# Mutational analysis of an antibody Fv directed at a bacterial peptidase A2 domain protein

The target is a bacterial protein containing a peptidase A2 domain, and the sequence used here may represent only one domain of it. The site is a largely β-stranded surface bordered by loops, a helical segment and the C-terminal tail. All structures are computed, as is every judgment of whether a mutation strengthens, weakens or maintains binding.

Target sequence: MTKILYTIDRQSGVGMPLVDLKLSKGPKGLTVSALVDSGASLNILPMDVGLELGLVWEEQNYVIDLGGMLQGVQAYGVVLEAQIGDSPPTHLAFAWVNRPSSQIRTLLGQVNFFQEYDVYFYGSEQAFEIKPKSA

Starting Fv: VH: EVKLVESGGGLVKPGGSLKLSCAASGFIISSYTISWVRQTADKRLEWVASIYEGGFKLYSGSVKGRFTISRDIARNILYLQMSSLRSEDTAMYYCARAEGFGLIFDHWGQGTLVTVSS VL: DVVVTQTPLSLPVSLGDQASISCRSSEVLVTSSGRSYIEWYLQKPGQSPKLLIYKVSNRYPGVPDRFSGSGSGTDFTLKISRVEAEDLGVYYCFDGFVPPGKFGGGTKLEIK

Backbone model:
């Protein structure tokens, strides 16, 4: 994977490791800007992003009880096909949360993004690189 | 040596409640994904619930809203609080440790039997 | 939901035979390494399940090399090259991807 420049957050002025993440479920797909966040316990998918992918909130079976800052937020475990850059598509599991993308970003966290990918941060270059782990 | 010991099973009437325990030794439970898996009389196995290293919890749809997984890190004990029990919850309940990301259950306890019967 | 179908339900053998057990998962779930989370467990009479194979083909430490796993797509196989008495019991395949899939219905390996 090629190095990805940080995106400057307009409100804070801080460089953020955002990556274009191509998500799909069956015939539906979209690209979102996902934050690569080693401090997040799991991948997070906002409500409206899941709806755009055709997920139906009322049909979900795998309840997630979120801890920490999201304690009490309703969430379901969902699996999506995900593709980053030219890497082969894989499956990632997300907590599909009852919060809109206006309030929470799509996050790539420890379960299961960092278990599937290595991430290299180059602070002096304000850049990062994502590499699928080998078997 | 990694060891998991379940307890708290027994006979309970439909609609009742029961709390299972799993005492862990040889590892720190907060460093692993720890799960409950149950086995019915026909020998079918079913994943029930998991608590992950980071503390988030995942439940199967079959127990949604009725069971709560939790842990006491200081005592190294995993719990399953069961409520609104049904006859289909009758099973041997195992505590299992997962290695790595997926639910790859590398260590299992001996199980504790829960019977839900009038 | 993922549906995991395991065949046969019962597999009678003579000691020393080769045994083959099939597992079909209704959905193909692929990790970053291109492998699926398909595990195999053995439950001997009176015991809890024990891990044999993880991620399709990896033997868990201490598992004899007469056990092998293979497969791709939706179809997976556990083979035992020479069945020994200690191999008797019920075999389960499991789709361990998060959110977790399901166990297969089990295959009882027993003497003819």
């Amino acid at each position: 994977m090629t190095k990805i420049l940080y995106t400057i957050d307009r409100q804070s002025g801080v460089g953020m490791p955002l990556v274009d993440l191509k998500l799909s479920k069956g015939p539906k797909g979209l690209t979102v800007s996902a934050l690569v966040d080693s401090g997040a316990s799991l991948n997070i998918l906002p409500m409206d992003v899941g709806l755009e992918l055709g997920l139906v909130w009322e049909e979900q079976n795998y309840v997630i009880d979120l801890g920490g800052m999201l304690q009490g937020v309703q969430a379901y475990g969902v699996v999506l096909e995900a593709q980053i850059g030219d890497s082969p598509p894989t499956h990632l599991a997300f907590a599909w949360v009852n919060r809109p993308s206006s309030q929470i970003r799509t996050l790539l966290g420890q379960v299961n993004f960092f278990q599937e990918y290595d991430v290299y941060f180059y602070g002096s270059e304000q850049a990062f690189e994502i590499k699928p782990k080998s078997a | 040596e990694v060891k998991l010991v379940e307890s708290g099973g027994g006979l309970v009437k439909p609609g009742g409640s029961l709390k299972l325990s799993c005492a862990a030794s040889g590892f720190i439970i907060s460093s692993y994904t720890i799960s409950w898996v149950r086995q019915t009389a026909d020998k079918r196995l079913e994943w029930v619930a998991s608590i992950y290293e980071g503390g988030f919890k995942l439940y199967s749809g079959s127990v949604k809203g009725r069971f709560t997984i939790s842990r006491d890190i200081a005592r190294n004990i995993l719990y399953l609080q069961m409520s609104s029990l049904r006859s289909e919850d009758t099973a041997m309940y195992y505590c299992a440790r997962a290695e790595g990301f997926g639910l790859i259950f590398d260590h299992w306890g001996q199980g504790t039997l829960v019977t839900v019967s009038s | 939901d993922v549906v995991v179908t395991q065949t046969p339900l019962s597999l009678p053998v003579s000691l020393g035979d080769q045994a083959s057990i099939s597992c079909r998962s209704s959905e193909v779930l692929v990790t970053s390494s291109g492998r699926s989370y398909i595990e195999w467990y053995l439950q001997k009479p009176g015991q809890s399940p024990k891990l044999l194979i993880y991620k399709v083909s990896n033997r868990y430490p201490g598992v004899p090399d007469r056990f092998s796993g293979s497969g791709s797509g939706t179809d997976f196989t556990l083979k035992i090259s020479r069945v020994e008495a200690e191999d008797l019991g019920v075999y389960y395949c499991f789709d361990g991807f998060v959110p977790p899939g399901k166990f297969g219905g089990g295959t009882k390996l027993e003497i003819k």

Numbering runs sequentially along each chain rather than following an antibody scheme. Antibody residues are labelled VH or VL, and unlabelled residues belong to the target.

In the starting complex, CDR-H2 forms backbone hydrogen bonds with Val63 and Asp65, and CDR-H3 lies against Val111, Asn112 and Gln115. CDR-L1 extends from His91 toward Glu116 and the tail, while CDR-L3 covers Tyr62, Gly77 to Val79, His91 and Leu92. Each design is built on and compared with the current lead, initially the starting Fv.

## 1. VL P99L

VL P99L is a predicted gain for binding. The original CDR-L3 proline rests on Tyr62, Gly77, Val78 and Val79. Leucine keeps these contacts and also reaches Ala93, so the longer aliphatic side chain probably fills this nonpolar patch more completely. Elsewhere, VL Leu29 gains contact with Val79, while VH Lys64 loses a hydrogen bond to the Gln60 backbone. This design becomes the current lead.

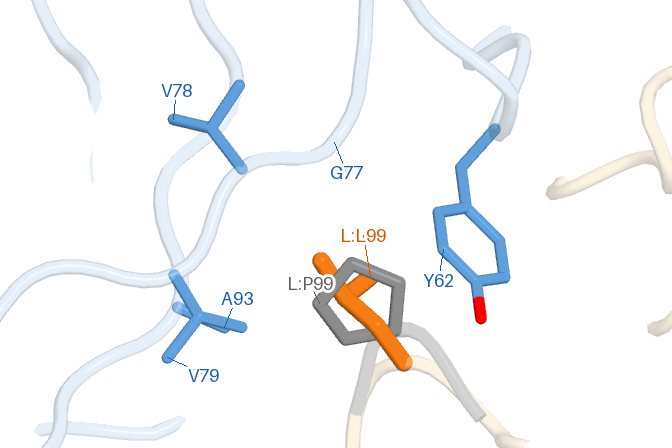
VL P99L beside Tyr62, Gly77, Val78, Val79 and Ala93, with the old side chain in gray, the new one in orange and target residues in blue. Here and below, any dashes link polar atoms that lie close in one sampled model; the discussion ignores those that don't recur across predictions.

## 2. VL F97D

The VL F97D variant should, by prediction, bind the target far less tightly than the current lead. VL Phe97, in CDR-L3, lies against Val79 and His91. With aspartate, the Fv cannot be placed reliably on the target, so no new contacts can be described. A short, charged side chain presumably fails to replace the ring's packing and is costly to shield from water. Phenylalanine is retained.

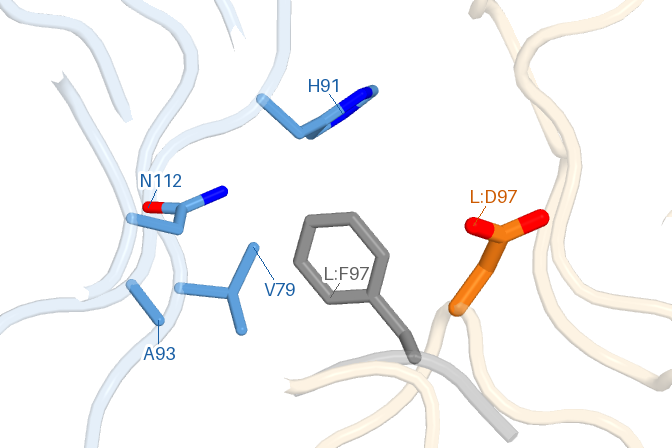
VL F97D laid onto the earlier design's pose, with Val79, His91, Ala93 and Asn112.

## 3. VL V98I

Per the model, VL V98I probably leaves affinity about the same. Valine at this CDR-L3 position contacts Ala93, Val111 and Asn112, and isoleucine keeps Val111 and Asn112 but not Ala93. Both side chains are β-branched and nonpolar, and the added carbon finds no new partner. The mutation is not carried forward.

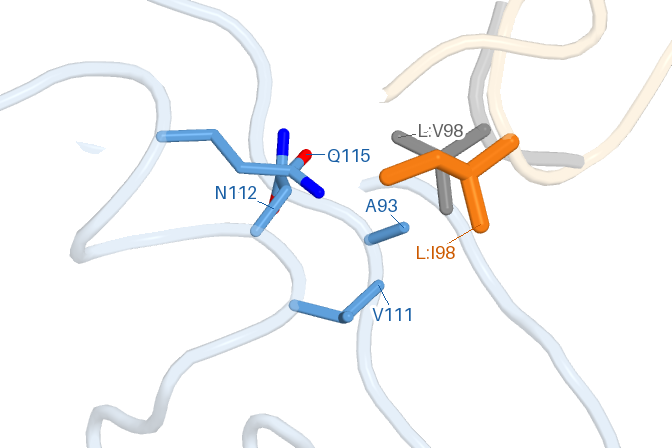
VL V98I with Ala93, Val111, Asn112 and Gln115.

## 4. VL L99K

With VL L99K in place, the Fv is predicted to bind much more loosely. Leucine spans the patch formed by Tyr62, Gly77 to Val79 and Ala93, whereas the lysine variant yields no dependable binding geometry. Lysine is long enough to cover the patch, but its charged amine is likely to be poorly accommodated there. Together with design 1, this suggests that added length helps when it is nonpolar. Leucine stays.

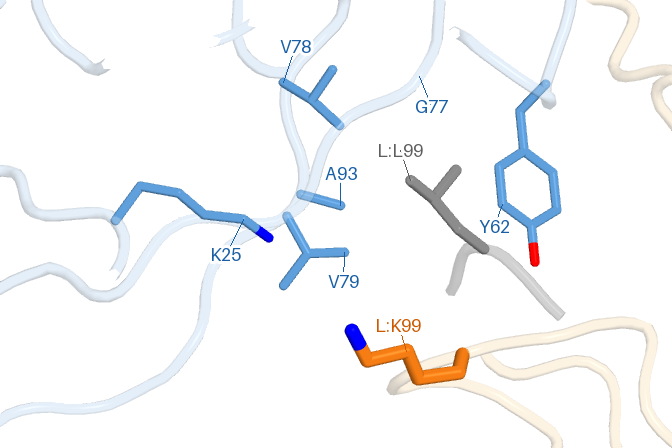
VL L99K superimposed on the earlier design's pose, with Lys25, Tyr62, Gly77, Val78, Val79 and Ala93.

## 5. VL L29F and VL S32A

In this Fv, VL L29F and VL S32A together are predicted to boost binding. Both lie in CDR-L1. VL Phe29 contacts Val79 and His91, as leucine does. VL Ser32 hydrogen-bonds to Glu116 and fits against it, Tyr117 and Pro132. Alanine gives up the Glu116 interactions, remains against Tyr117 and Pro132, and forms a backbone hydrogen bond to Thr90.

The serine hydroxyl thus appears dispensable. A methyl group may suit the neighbouring rings, or phenylalanine may cover its surface better, but the paired change cannot separate these possibilities. Both mutations enter the current lead.

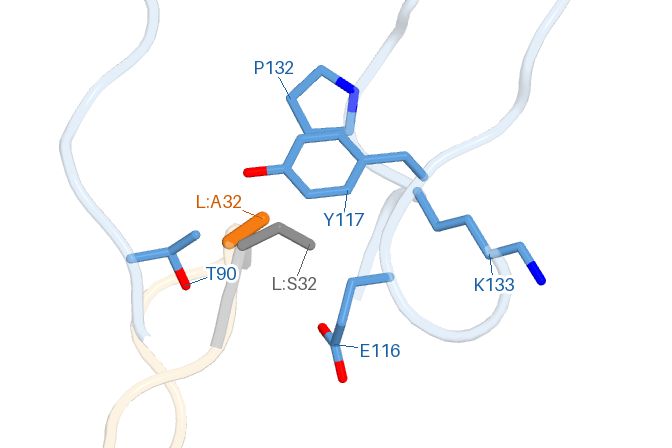
VL S32A with Thr90, Glu116, Tyr117, Pro132 and Lys133.

## 6. VL F97M

The predicted effect of VL F97M on affinity is detrimental. In the current lead, VL Phe97 contacts Val79, His91 and Ala93, whereas methionine makes no persistent contact. The rest of CDR-L3 also loosens, with VL Val98 leaving Val111 and both VL Leu99 and VL Pro100 leaving Tyr62. Hydrophobicity alone seems insufficient, and the flat, rigid ring may help seat the whole loop. The current lead is unchanged.

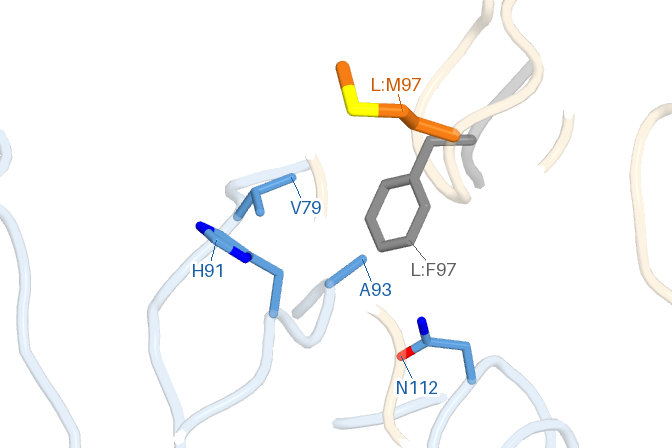
VL F97M with Val79, His91, Ala93 and Asn112.

## 7. VH L58T

VH L58T is expected to be essentially neutral for binding. This CDR-H2 leucine lies against Tyr62 and Ile64. The shorter threonine loses Ile64 but stays against Tyr62 and adds a hydrogen bond to it, which may offset the lost packing. VH Phe101 and CDR-L3 also rearrange some contacts, with no evident net benefit. Leucine is kept.

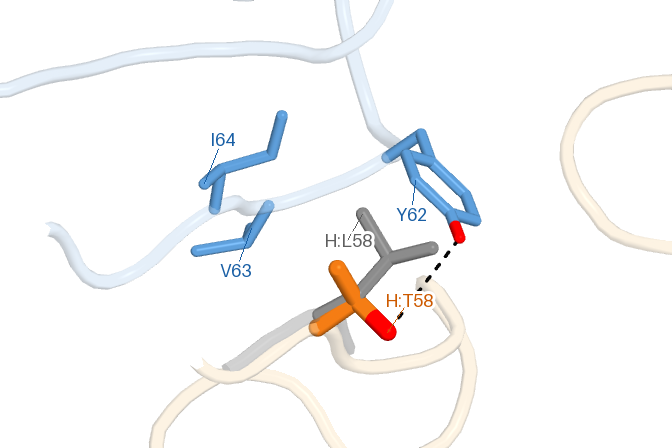
VH L58T with Tyr62, Val63 and Ile64.

## 8. VL Y37N

The VL Y37N variant should bind about as well as the current lead, according to the prediction. VL Tyr37, in CDR-L1, hydrogen-bonds to Glu116, while the shorter asparagine has no stable contact with the target. The bond seems to contribute little, perhaps because water can satisfy the glutamate equally well. The mutation is not adopted.

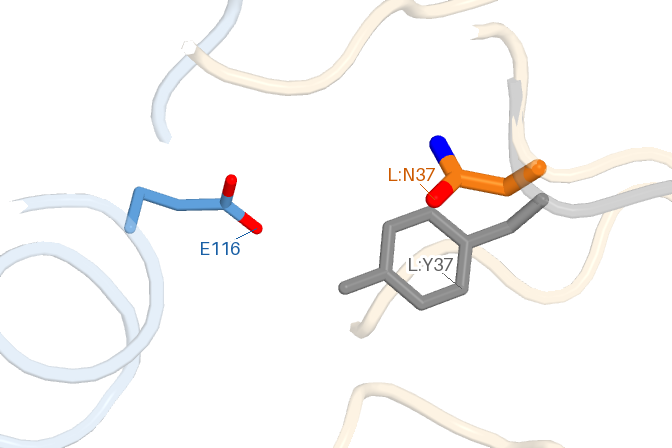
VL Y37N with Glu116.

## 9. VH F56K

Per the model, VH F56K probably lowers affinity sharply. The CDR-H2 phenylalanine sits against Ser41, Leu42 and Val111, and lysine retains Ser41 and Leu42 but loses Val111. VH Trp47 and VH Leu58 also separate from Tyr62, and VH Phe101 from Gln115. New hydrogen bonds from VL Ser33 to Glu116 do not compensate. The ring plausibly anchors VH on a nonpolar surface that a flexible, charged side chain covers poorly. Phenylalanine remains.

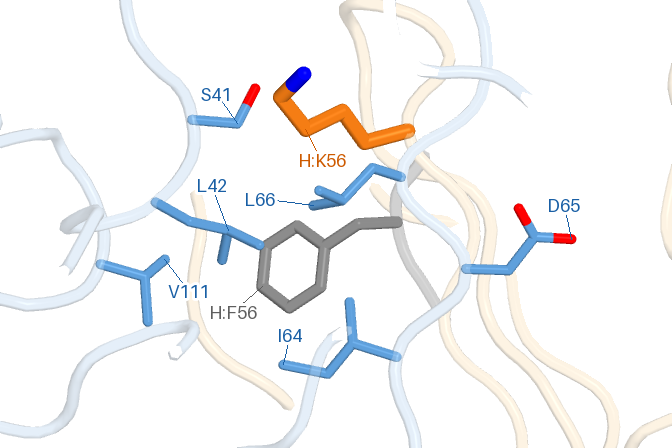
VH F56K with Ser41, Leu42, Ile64, Asp65, Leu66 and Val111.

## 10. VL F29I

Once VL F29I is introduced, the Fv is predicted to bind much as before. Phenylalanine contacts Val79 and His91, isoleucine reaches only His91, and VL Phe97 loses its own contact with His91. An aromatic ring is apparently not required at this CDR-L1 position. This hints that VL S32A matters in design 5, although that mutation is not tested alone. VL Phe29 is kept.

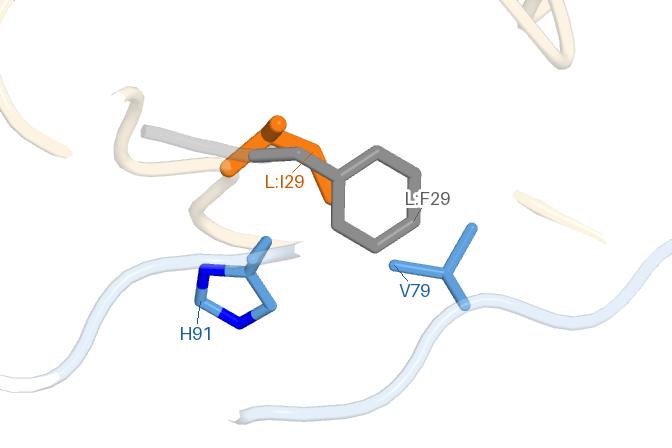
VL F29I with Val79 and His91.

## 11. VL V98P

In this Fv, VL V98P is predicted to improve binding. Valine contacts Ala93, Val111 and Asn112. Proline instead settles against Val79, Leu92 and Ala93, and its backbone hydrogen-bonds to Asn112. Meanwhile, VL Phe97 exchanges Val79 for Glu116, and VL Val30 gains Thr90. Proline restricts the backbone and may hold CDR-L3 in a shape that fits the strands, which the extra bulk of isoleucine would not achieve. This design becomes the current lead.

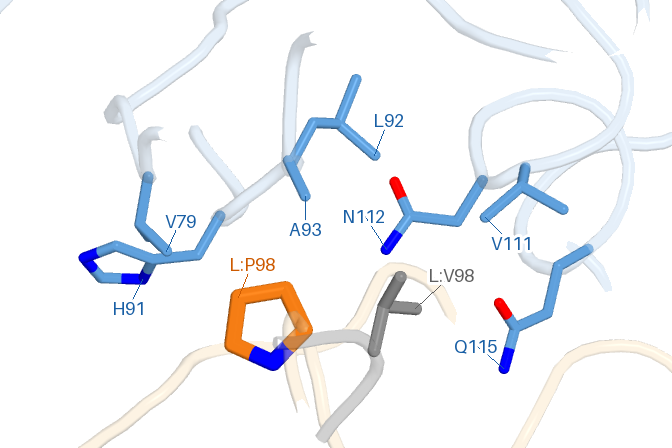
VL V98P with Val79, His91, Leu92, Ala93, Val111, Asn112 and Gln115.

## 12. VL G101E

The expected effect of VL G101E on affinity is unfavorable. This CDR-L3 glycine only grazes Tyr62, and glutamate finds no lasting partner. VL Phe97 loses Glu116, VL Pro98 loses Val79, and VH Gly61 loses its backbone bond to Asn61, although VH Lys57 gains a salt bridge with Asp65. Direct contacts at the mutated position do not explain the result, and the loop may depend on glycine's small size or conformational freedom. Glycine is retained.

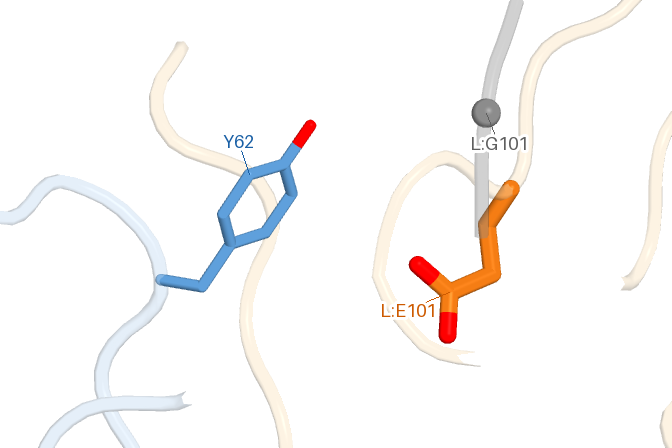
VL G101E with Tyr62.

## 13. VL R35I and VL F97M

The combination of VL R35I and VL F97M is a predicted loss for binding. In CDR-L1, isoleucine contacts Ala135 just as arginine does. In CDR-L3, methionine gives up the ring's contacts with His91 and Glu116 and only brushes Asn112 and Glu116. Because VL F97M alone is unfavorable in design 6, it is the likelier cause, and the effect of VL R35I remains unresolved. Neither is carried forward.

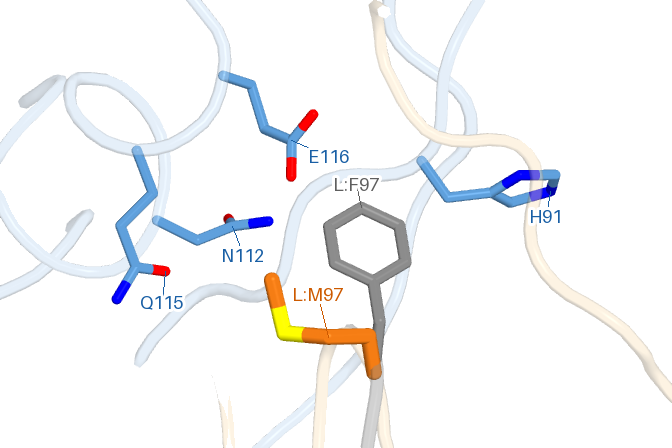
VL F97M with His91, Asn112, Gln115 and Glu116.

## 14. VL A32I and VL P98Y

The variant carrying VL A32I and VL P98Y should bind less tightly than the current lead, as modelled. VL Ala32 now lies against Glu116, Tyr117 and Pro132, with a backbone hydrogen bond to Glu116. Isoleucine keeps these interactions and adds Pro88 and Thr90, but VL Val30 loses its packing against Thr90 and His91. Tyrosine abandons the proline's contacts with Val79, Leu92 and Ala93, lying instead against Val111, Asn112 and Gln115 and hydrogen-bonding to Glu116.

The new contacts may come at the expense of fit along the strands, although neither mutation can be held responsible individually. Both are set aside.

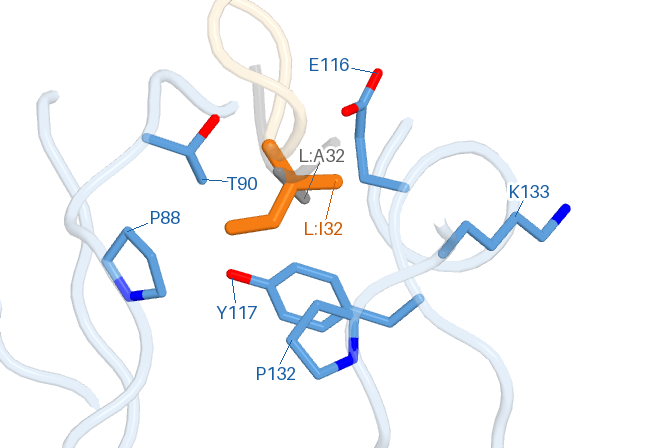
VL A32I with Pro88, Thr90, Glu116, Tyr117, Pro132 and Lys133.

## 15. VL A32F

Per the model, VL A32F probably reduces affinity by a large margin. Unlike alanine, phenylalanine contacts neither Glu116 nor Tyr117. It lies against Ser87, Pro88 and Pro132, and its backbone hydrogen bond moves from Glu116 to Thr90. VL Val30 again loses packing against Thr90 and His91, and VL Phe97 separates from His91. The ring appears too large for the space alanine occupies and probably displaces CDR-L1. Alanine is retained.

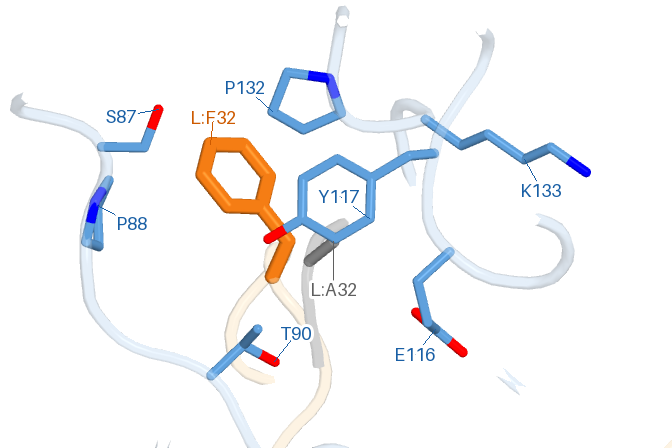
VL A32F with Ser87, Pro88, Thr90, Glu116, Tyr117, Pro132 and Lys133.

## Final design and requirements of the site

The best design overall is design 11, which carries VL L29F, S32A, V98P and P99L and an unchanged VH. It is predicted to bind far better than the starting Fv, and its interface is modelled with confidence.

Final Fv: VH: EVKLVESGGGLVKPGGSLKLSCAASGFIISSYTISWVRQTADKRLEWVASIYEGGFKLYSGSVKGRFTISRDIARNILYLQMSSLRSEDTAMYYCARAEGFGLIFDHWGQGTLVTVSS VL: DVVVTQTPLSLPVSLGDQASISCRSSEVFVTASGRSYIEWYLQKPGQSPKLLIYKVSNRYPGVPDRFSGSGSGTDFTLKISRVEAEDLGVYYCFDGFPLPGKFGGGTKLEIK

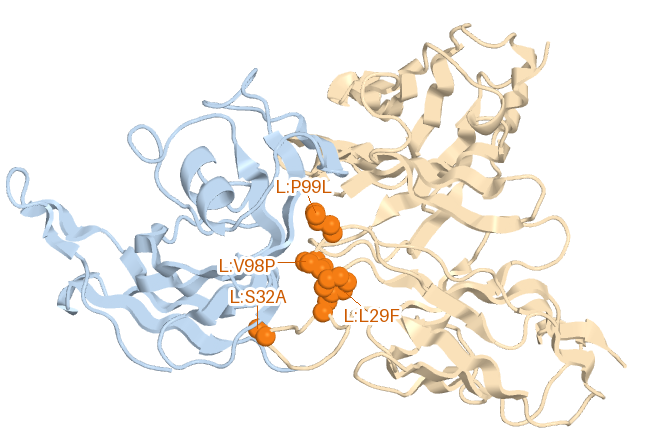
The final complex, with the target in pale blue, the Fv in pale orange and side chains that differ from the start as orange spheres.

The predictions favor close nonpolar packing by CDR-L3 on the target's strands. This means an aromatic ring at VL 97 against His91, proline at VL 98 over Val79, Leu92 and Ala93, and leucine at VL 99 between Tyr62 and Ala93. They also favor phenylalanine at VH 56 against Leu42 and Val111, a small residue at VL 32 beside Tyr117 and Pro132, and glycine at VL 101. Backbone hydrogen bonds from CDR-H2 to Val63 and Asp65, and from VL Val30 to His91, are present in both the starting and final complexes. VL 29, VL 37 and VH 58 tolerate the substitutions examined.

The predictions disfavor charged side chains at VL 97, VL 99 and VH 56, glutamate at VL 101, methionine in place of the VL 97 ring, and a bulky residue at VL 32. Overall, they reward well-fitted hydrophobic side chains more than additional hydrogen bonds to Glu116.